The target was a NIPSNAP family protein from Pseudonocardiaceae.

Target sequence: MNAVQFRRYVIKPGAMADFLEWWRRIVPVREEHDFSLLFALQLPAVNEFVSAWRYSGPLSERERAYYADPRRRALAEESHRWAVRYAAAHGDPSPIAQTVEAGFTDGVEVRDAVAVHHFRTPVDGEDPGAVHSLA

Starting minibinder sequence: VPFLIMDEQELAAILADDDDDDGSDERRELRRALMELMRLVQEFFARDDDDDEDDREKRLAELVAAAERVQSLREKLRDDDDDDDDQ

A model of the two together, with the target as the first chain:
Amino acid sequence: MNAVQFRRYVIKPGAMADFLEWWRRIVPVREEHDFSLLFALQLPAVNEFVSAWRYSGPLSERERAYYADPRRRALAEESHRWAVRYAAAHGDPSPIAQTVEAGFTDGVEVRDAVAVHHFRTPVDGEDPGAVHSLA
Amino acid sequence: VPFLIMDEQELAAILADDDDDDGSDERRELRRALMELMRLVQEFFARDDDDDEDDREKRLAELVAAAERVQSLREKLRDDDDDDDDQ
């Protein structure tokens, strides 16, 4: 495994505790789809959450299988119900449950296929995806 | 599976500890390592993807190493603080 996906979540005000309880249940499901959690970290000063996942093989196929997993789908429904309650409590329009992302967030940034072949000098310069596939 | 997840109370306790003589050296080292990891994370997301790919891979390697250092120190302190939790 020599590729890393980095995820940064902008958490809705007051949602961090509920997000973390939900997110901890994501971990075992995602790990069954050949992701390995490297770290996850709150950034309280900016109300953000960051995770890094090691993976191998075709990312699109791994993510497709992960998001199709009934356990993941149940967690997505739970996050949507939470977001509906949050919006109602804040006088906001109800969110649309059209995404697979958590409803606890105002944004998610994902950086895929960052190759970590080793920590000295990667030899490739073409494509981050090509580096992890060569290993 | 080794990973680093800290709840809000644990994070605040580690970051608030600035009494060097009353804490263990490992606890002070954990605080510094955690602060460095948080700094590296914020810097990673502050930079554009237009940066050189080699620089981006180097920064990710630094993040991974920093996270592993935090995890190692955290596990070391749990061993010293071992309280059998039946969870």
């Amino acid at each position: 495994m020599n590729a890393v996906q980095f995820r940064r979540y902008v958490i809705k005000p007051g949602a961090m505790a509920d997000f973390l309880e939900w997110w901890r249940r994501i971990v075992p499901v995602r790990e069954e789809h050949d992701f390995s959690l490297l770290f996850a970290l709150q950034l309280p000063a900016v109300n953000e959450f960051v995770s890094a996942w090691r993976y191998s093989g075709p990312l699109s196929e791994r993510e497709r299988a992960y998001y199709a997993d009934p356990r993941r789908r149940a967690l997505a429904e739970e996050s949507h119900r939470w977001a509906v309650r949050y919006a109602a409590a804040h006088g906001d329009p109800s969110p649309i449950a059209q995404t697979v992302e958590a409803g606890f967030t105002d944004g998610v940034e994902v950086r895929d296929a960052v190759a970590v072949h080793h920590f000295r000098t990667p030899v490739d310069g073409e494509d981050p995806g090509a580096v992890h596939s060569l290993a | 599976v080794p990973f680093l997840i800290m709840d809000e109370q644990e994070l605040a306790a580690i970051l608030a500890d600035d009494d060097d003589d009353d804490g263990s050296d490992e606890r002070r080292e954990l605080r510094r390592a955690l602060m460095e990891l948080m700094r590296l994370v914020q810097e990673f997301f502050a930079r554009d993807d237009d940066d050189d790919e080699d620089d981006r891979e180097k920064r990710l390697a630094e993040l991974v190493a920093a996270a592993e250092r935090v995890q190692s120190l955290r596990e070391k302190l749990r061993d010293d603080d071992d309280d059998d939790d039946d969870q």

All structures and mutation effects described here were predicted computationally, not measured.

## Trial 1: Glu8 and Arg47

Aspartate in place of both Glu8 and Arg47 of the binder conferred no predicted change in binding against the template (the best design so far, here the starting sequence). In helix 1, Asp8 hydrogen-bonded to target Gln42, which glutamate had only grazed. Loop residue 47 lost its backbone hydrogen bond to target Arg111, while binder Asp48 gained a salt bridge to that arginine but approached the like-charged target Glu109. These changes may have cancelled out, and the template was kept.

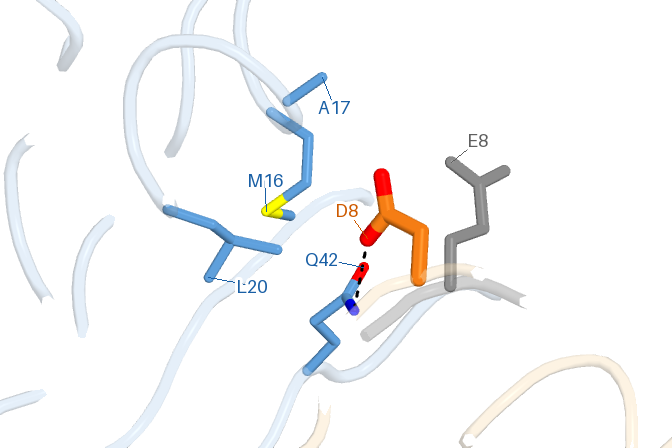
Aspartate (orange) in place of binder Glu8 (gray), with target Met16, Ala17, Leu20 and Gln42 (blue). Dashes in these pictures mark polar contacts in a single prediction; the text goes by what most predictions agree on, which may be fewer bonds.

## Trial 2: Leu11 and Ala61

Valine in place of Leu11, with aspartate in place of Ala61, was a predicted step backward in binding and was discarded. Leu11 in helix 1 had packed against target Gln42 and Pro44, whereas Ala61 in helix 3 had no stable contact. The variant could not be placed reliably, so valine's shorter reach is only a possible cause.

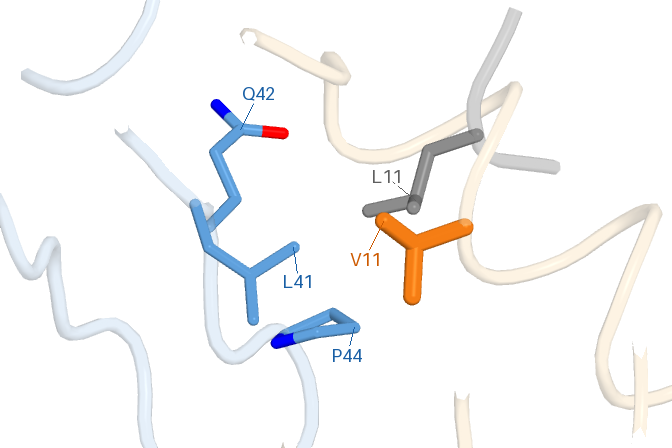
Valine in place of binder Leu11, with target Leu41, Gln42 and Pro44.

## Trial 3: Met38 and Arg47

Isoleucine in place of Met38 and valine in place of Arg47 were predicted to make the binder neither tighter nor looser than the template, which stayed. In helix 2, Ile38 kept methionine's contact with target Leu43 but not with Leu41. Val47 preserved the hydrogen bond to target Arg111, a backbone interaction that does not require an arginine side chain.

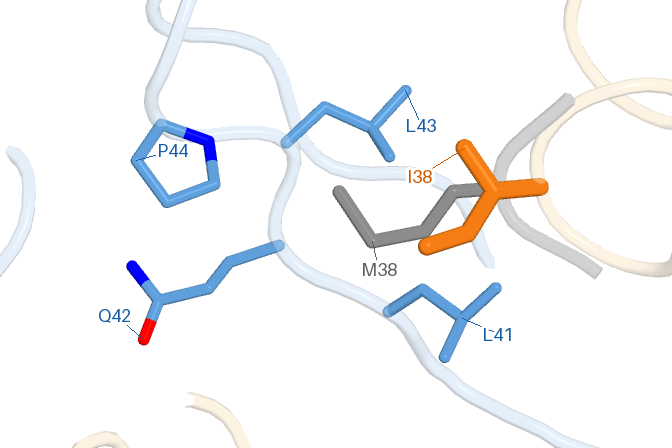
Isoleucine in place of binder Met38, with target Leu41, Gln42, Leu43 and Pro44.

## Trial 4: Phe3 and Ile5

The variant with glutamine in place of Phe3 and arginine in place of Ile5 performed worse than the template in prediction and was dropped. In the binder's N-terminal loop, Phe3 had brushed target Leu37 and Leu38, and Ile5 had rested on target Trp23 and Arg24. Polar replacements may suit this largely hydrophobic surface poorly, although no dependable pose emerged.

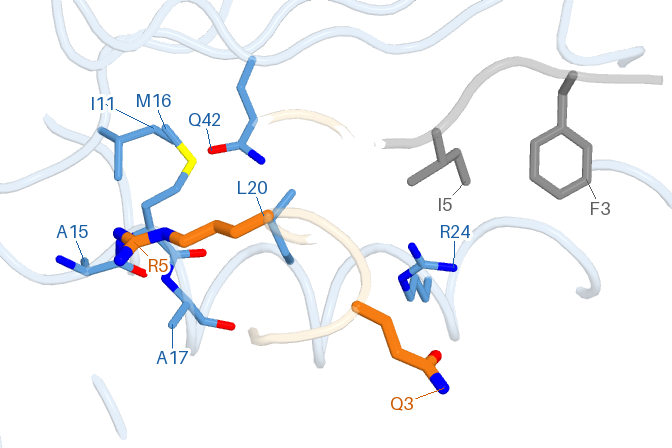
Glutamine and arginine in place of binder Phe3 and Ile5, overlaid on the template's pose, with target Met16, Leu20, Arg24 and Gln42.

## Trial 5: Met38 and Asp54

Judged against the template, tyrosine in place of Met38 and tryptophan in place of Asp54 conferred no change in predicted binding and were not kept. Like isoleucine, Tyr38 packed against target Leu43 but not Leu41, suggesting some latitude in shape here. Position 54 in helix 3 remained unengaged, and a new salt bridge from binder Glu68 to target Arg54 brought no net benefit.

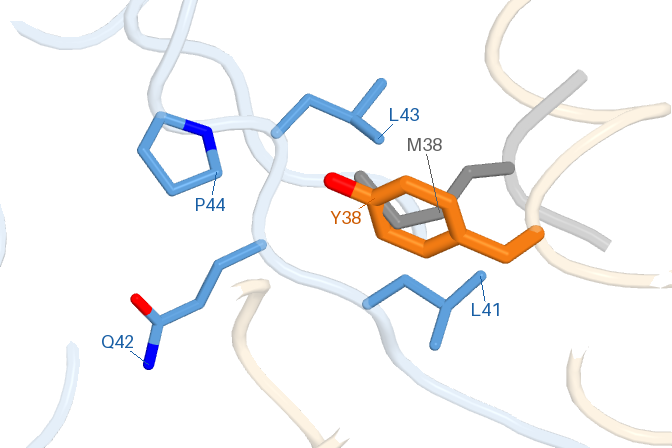
Tyrosine in place of binder Met38, with target Leu41, Gln42, Leu43 and Pro44.

## Trial 6: Val41 and Leu63

Tryptophan in place of Val41, with serine in place of Leu63, was a step backward in modelled binding, so the template stood. Val41 in helix 2 had contacted target Phe39 and Val50, and Leu63 in helix 3 had contacted target Phe6. Tryptophan may have crowded one site, or serine underfilled the other, but the variant's placement was uncertain.

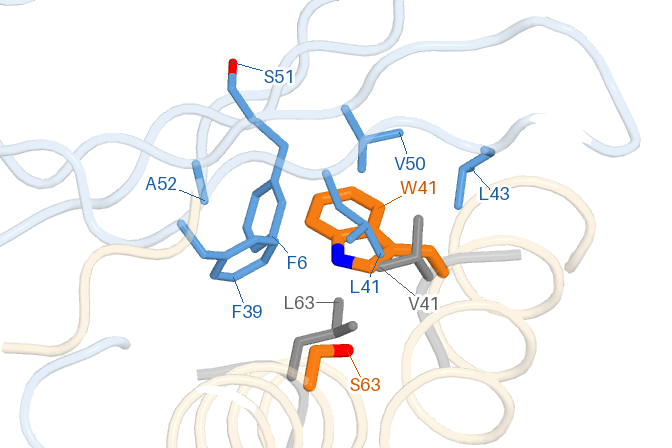
Tryptophan and serine in place of binder Val41 and Leu63, with target Phe6, Phe39 and Val50.

## Trial 7: Asp49 and Glu68

Asparagine in place of Asp49 and lysine in place of Glu68 left predicted binding neither tighter nor looser, and neither was retained. Loop residue 49 gave up its salt bridge to target Arg111 for a glancing contact, suggesting that this charge pair was dispensable. Position 68 in helix 3 had no consistent partner with either charge.

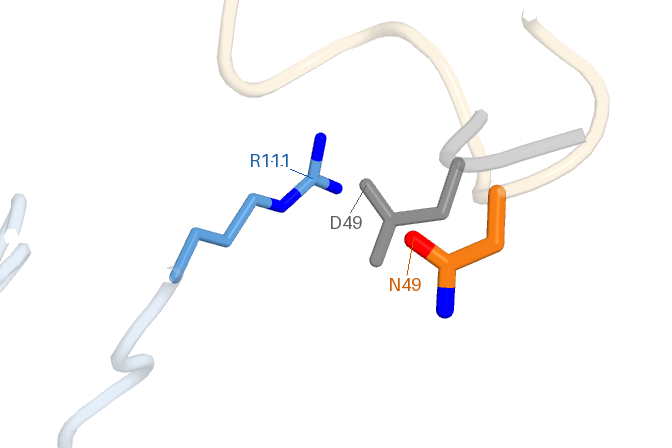
Asparagine in place of binder Asp49, with target Arg111.

## Trial 8: Phe3 and Leu63

With tyrosine in place of Phe3 and phenylalanine in place of Leu63, the binder was predicted to perform worse than the template and was set aside. Tyrosine added a hydroxyl to a ring that had lain near target Leu37 and Leu38, and phenylalanine added bulk where leucine had met target Phe6. Either could have disturbed packing, but no reliable pose showed which.

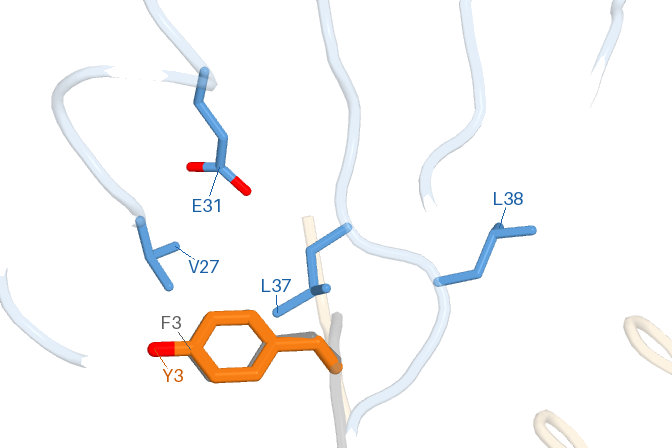
Tyrosine in place of binder Phe3, with target Val27, Glu31, Leu37 and Leu38.

## Trial 9: Val41 and Ala61

Isoleucine in place of Val41 and serine in place of Ala61 conferred no change in computed binding, leaving the template as it was. Ile41 maintained packing against target Phe39 and Val50, so the site apparently accommodated one extra carbon. Ser61, like alanine, found no lasting contact. Elsewhere, a backbone hydrogen bond to target Gln42 shifted from binder Met6 to Glu8.

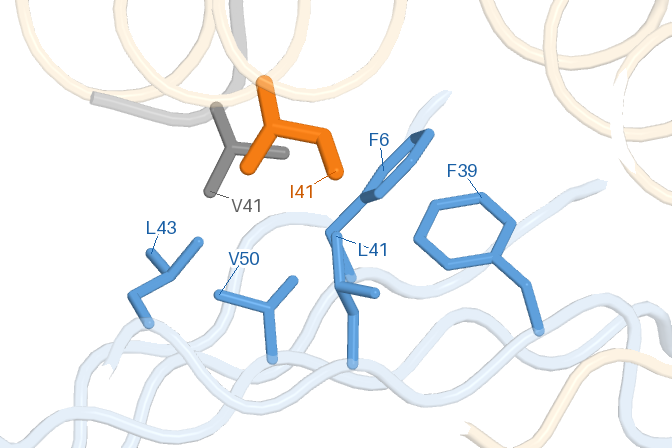
Isoleucine in place of binder Val41, with target Phe6, Phe39 and Val50.

## Trial 10: Glu8 and Leu34

Leucine in place of Glu8, with methionine in place of Leu34, was neither a gain nor a loss in predicted binding and was not adopted. Both original residues were peripheral: Glu8 skimmed target Gln42, and Leu34 in helix 2 skimmed target Leu41. This might explain the tolerance, although the variant's binding mode was unresolved.

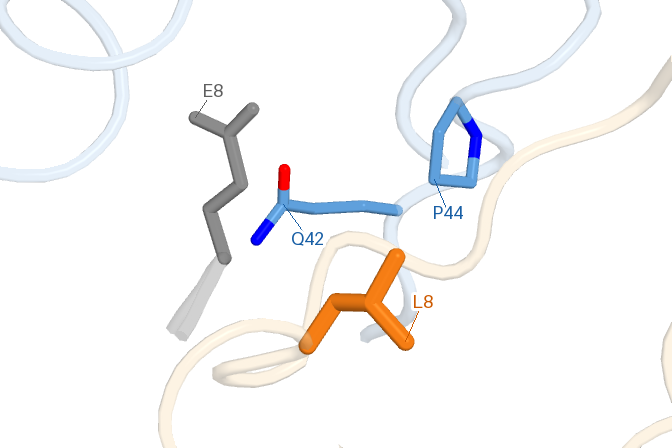
Leucine in place of binder Glu8, overlaid on the template's pose, with target Gln42 and Pro44.

## Trial 11: Ala61 and Val64

Threonine in place of Ala61 and leucine in place of Val64 were predicted to make a tighter binder, which became the template. Thr61 made no stable contact, while Leu64 lightly touched target Phe39 as well as the Leu38 that valine had reached. Along the same helix, binder Glu57 gained packing against target Val116, and binder Leu60 against target Ala115. Helix 3 may have seated better, but neither mutation could be credited alone.

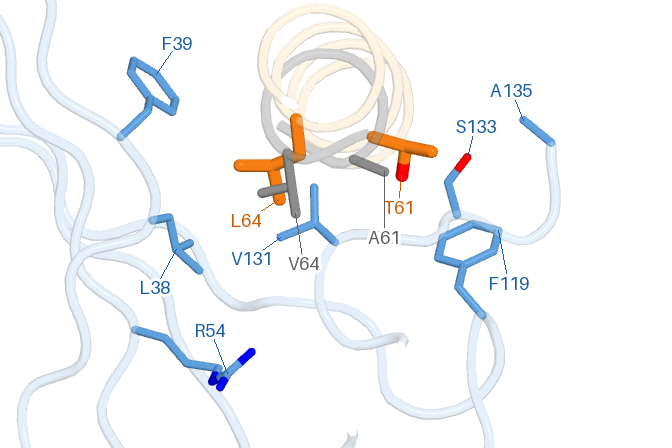
Threonine and leucine in place of binder Ala61 and Val64, with target Leu38, Phe39, Arg54 and Phe119.

## Trial 12: Glu8 and Phe44

The variant with glycine in place of Glu8 and methionine in place of Phe44 performed on par with the new template in prediction and was not carried forward. Met44 in helix 2 still packed against target Phe6 but lost the backbone hydrogen bond to target Arg111. New backbone hydrogen bonds, from binder Gly8 to target Gln42 and from binder Met6 to target Ala40 and Gln42, may have offset this and some packing lost elsewhere.

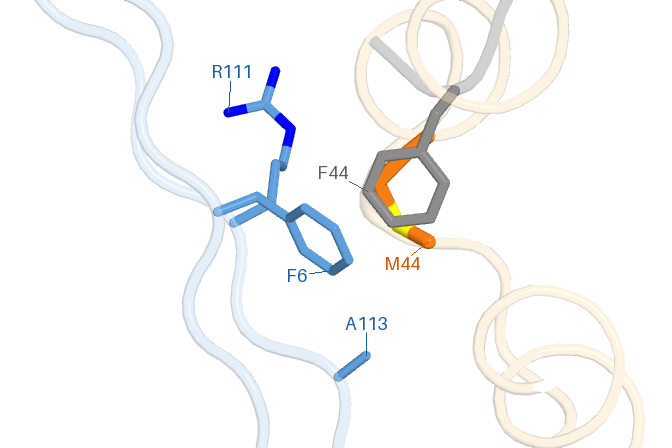
Methionine in place of binder Phe44, with target Phe6, Arg111 and Ala113.

## Trial 13: Asp49 and Glu57

Arginine in place of Asp49 and asparagine in place of Glu57 conferred improved predicted binding, and both entered the template. Position 49 had no persistent contact in either design, and Asn57 in helix 3 lost glutamate's packing against target Val116. The contacts did not explain the gain.

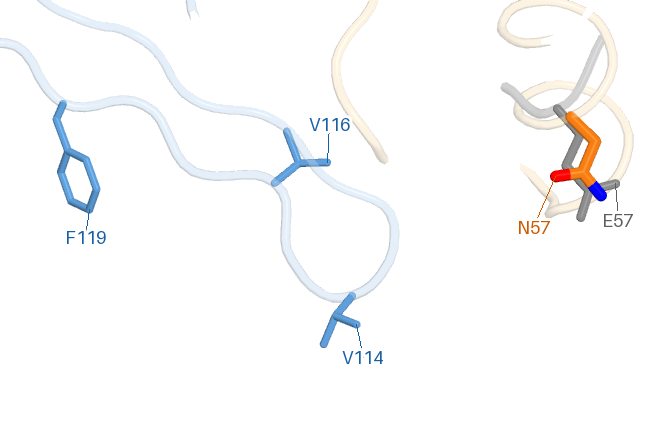
Asparagine in place of binder Glu57, with target Val114, Val116 and Phe119.

## Trial 14: Glu8 and Leu37

Leucine in place of Glu8, with isoleucine in place of Leu37, was a large step backward in predicted binding and was rejected. Glu8 had grazed target Met16, Ala17, Leu20 and Gln42, while binder Leu37 in helix 2 had packed against target Leu41. Because Leu8 was tolerated in trial 10, the β-branched isoleucine is the likelier cause, although the template had since changed and neither variant had a trustworthy pose.

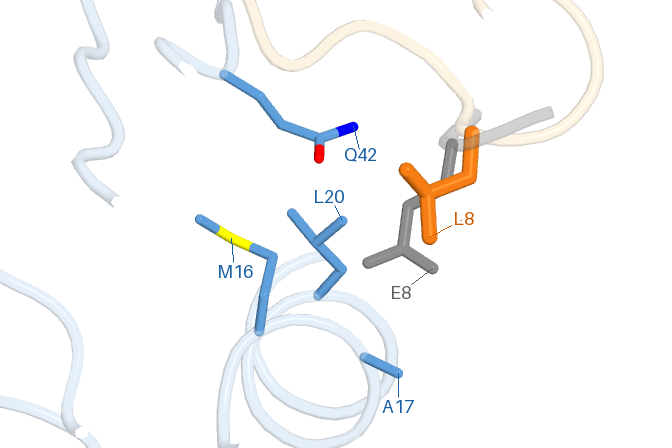
Leucine in place of binder Glu8, overlaid on the template's pose, with target Met16, Ala17, Leu20 and Gln42.

## Trial 15: Asp48 and Ser72

Proline in place of Asp48 and histidine in place of Ser72 gave a binder expected to be tighter, and both were carried forward. Previously unengaged, loop position 48 now lightly touched target Arg111, while position 72 in helix 3 still lacked a steady partner. Proline may have stiffened the loop, but such sparse contacts did not establish a cause.

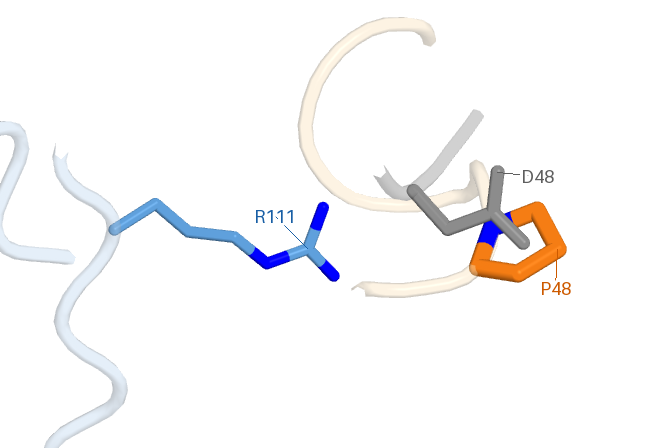
Proline in place of binder Asp48, with target Arg111.

## Trial 16: Phe44 and Phe45

With lysine in place of Phe44 and tyrosine in place of Phe45, the binder was computed to perform far worse than the template and was discarded. Both helix 2 phenylalanines had packed against target Phe6 and Arg111 and made backbone hydrogen bonds to the latter, with Phe45 also reaching target Arg8, Val50 and Glu109. No convincing pose remained. A positive charge beside target Arg111 or a poorly accommodated hydroxyl could have been responsible.

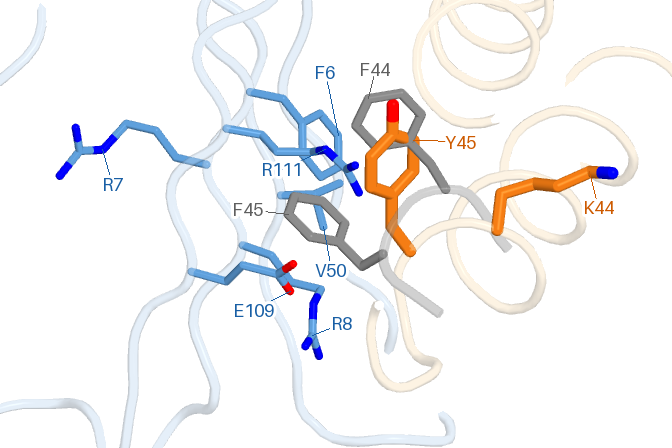
Lysine and tyrosine in place of binder Phe44 and Phe45, with target Phe6, Arg8, Val50, Glu109 and Arg111.

## Trial 17: Ile5 and Phe45

Methionine in place of Ile5 and tryptophan in place of Phe45 conferred improved modelled binding, and the variant became the template. Met5 kept isoleucine's contact with target Trp23 but lost target Leu37. Trp45 retained target Phe6, Arg8, Glu109 and Arg111 and added Arg7 and Val110, giving up Val50 and the backbone hydrogen bond to Arg111. The broader indole plausibly covered these strands better, although its effect was not isolated.

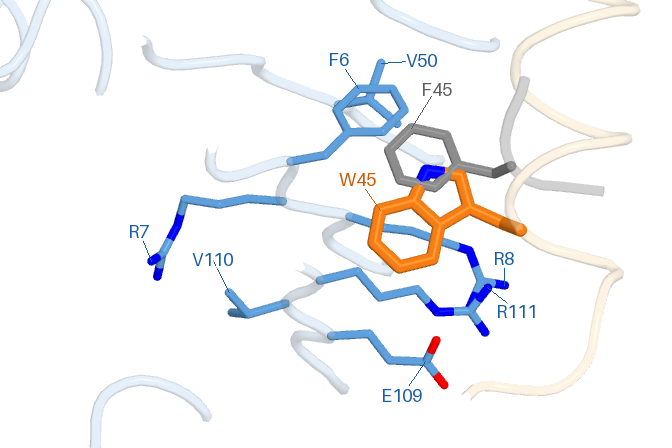
Tryptophan in place of binder Phe45, with target Phe6, Arg7, Arg8, Glu109, Val110 and Arg111.

## Trial 18: Asp7 and Leu37

Glutamate in place of Asp7, with alanine in place of Leu37, was a predicted step backward from the template and was dropped. Loop residue 7 exchanged a faint contact with target Gln42 for a salt bridge to target Arg24, but Ala37 scarcely reached target Leu41. The lost leucine packing probably outweighed the new charge pair, consistent with trial 14.

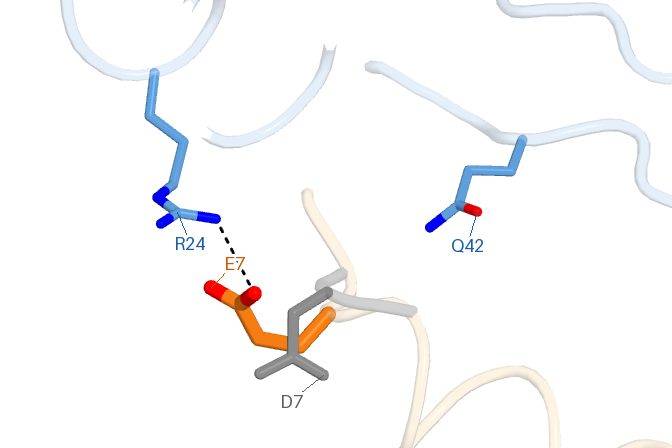
Glutamate in place of binder Asp7, with target Arg24 and Gln42.

## Trial 19: Pro2 and Phe44

Serine in place of Pro2 and tryptophan in place of Phe44 were predicted to make a looser binder, and the template was retained. In the N-terminal loop, Ser2 lost proline's packing against target Leu37. Trp44 preserved the contacts with target Phe6 and Arg111, but binder Arg56 lost its hydrogen bond to the backbone of target Asp112. Either loss could have contributed.

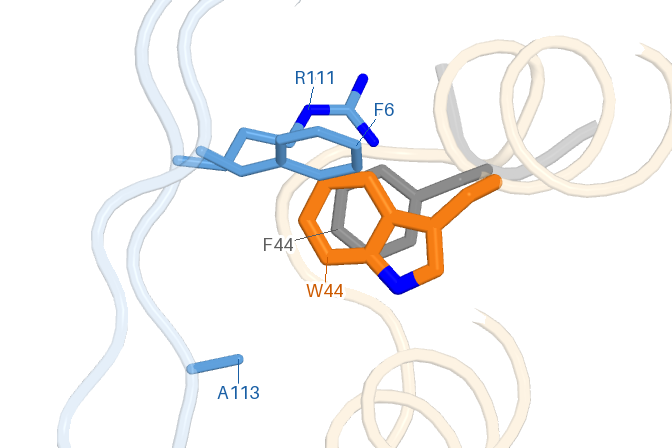
Tryptophan in place of binder Phe44, with target Phe6, Arg111 and Ala113.

## Final design and target preferences

The best design was the trial 17 variant, which combined Met5, Trp45, Pro48, Arg49, Asn57, Thr61, Leu64 and His72. It was predicted to bind far better than the starting design, with a confidently modelled interface.

Final sequence: VPFLMMDEQELAAILADDDDDDGSDERRELRRALMELMRLVQEFWARPRDDDEDDRNKRLTELLAAAERVQHLREKLRDDDDDDDDQ

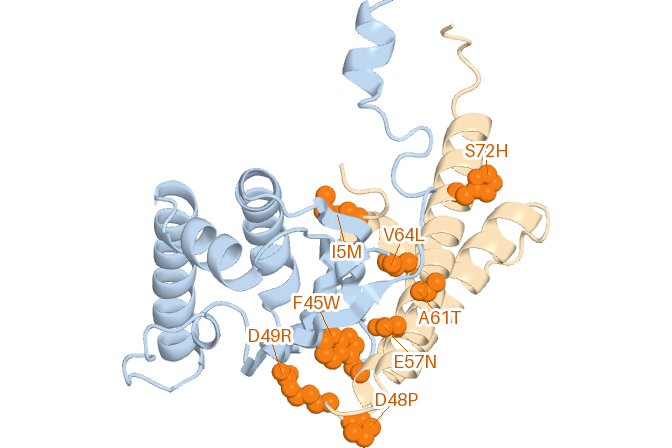
The final complex, with the target pale blue, the binder pale orange and side chains that differ from the start as orange spheres.

The predictions favored a hydrophobic face on binder helix 2. This comprised leucine at 37 against target Leu41, a sizeable residue at 38 against target Leu43, and valine or isoleucine at 41 against target Phe39 and Val50. It continued with phenylalanine or methionine at 44 against target Phe6, and a large aromatic at 45, tryptophan in the best design, across target residues 6–8 and 109–111.

On helix 3, the favored design set Leu60, Leu63, Leu64 and Ala67 against a nonpolar patch including target Val4, Phe6, Leu38 and Phe39. Nonpolar binder residues 2–5 covered target Trp23 and residues 37–39. In the final model, binder Arg49, Arg56, Asn57 and Thr61 also hydrogen-bonded to the target backbone at Val110, Asp112, Val114 and Val116, respectively, although the three mutated residues had not shown these bonds when introduced.

The predictions disfavored variants with more polar residues at binder positions 2, 3 or 5, a shorter side chain at 11, replacement of Leu37 or Leu63, tryptophan at 41 or 44, or lysine at 44 with tyrosine at 45. Because mutations came in pairs, each assignment remains an inference. Overall, they favored preserving well-fitted hydrophobic packing over adding salt bridges.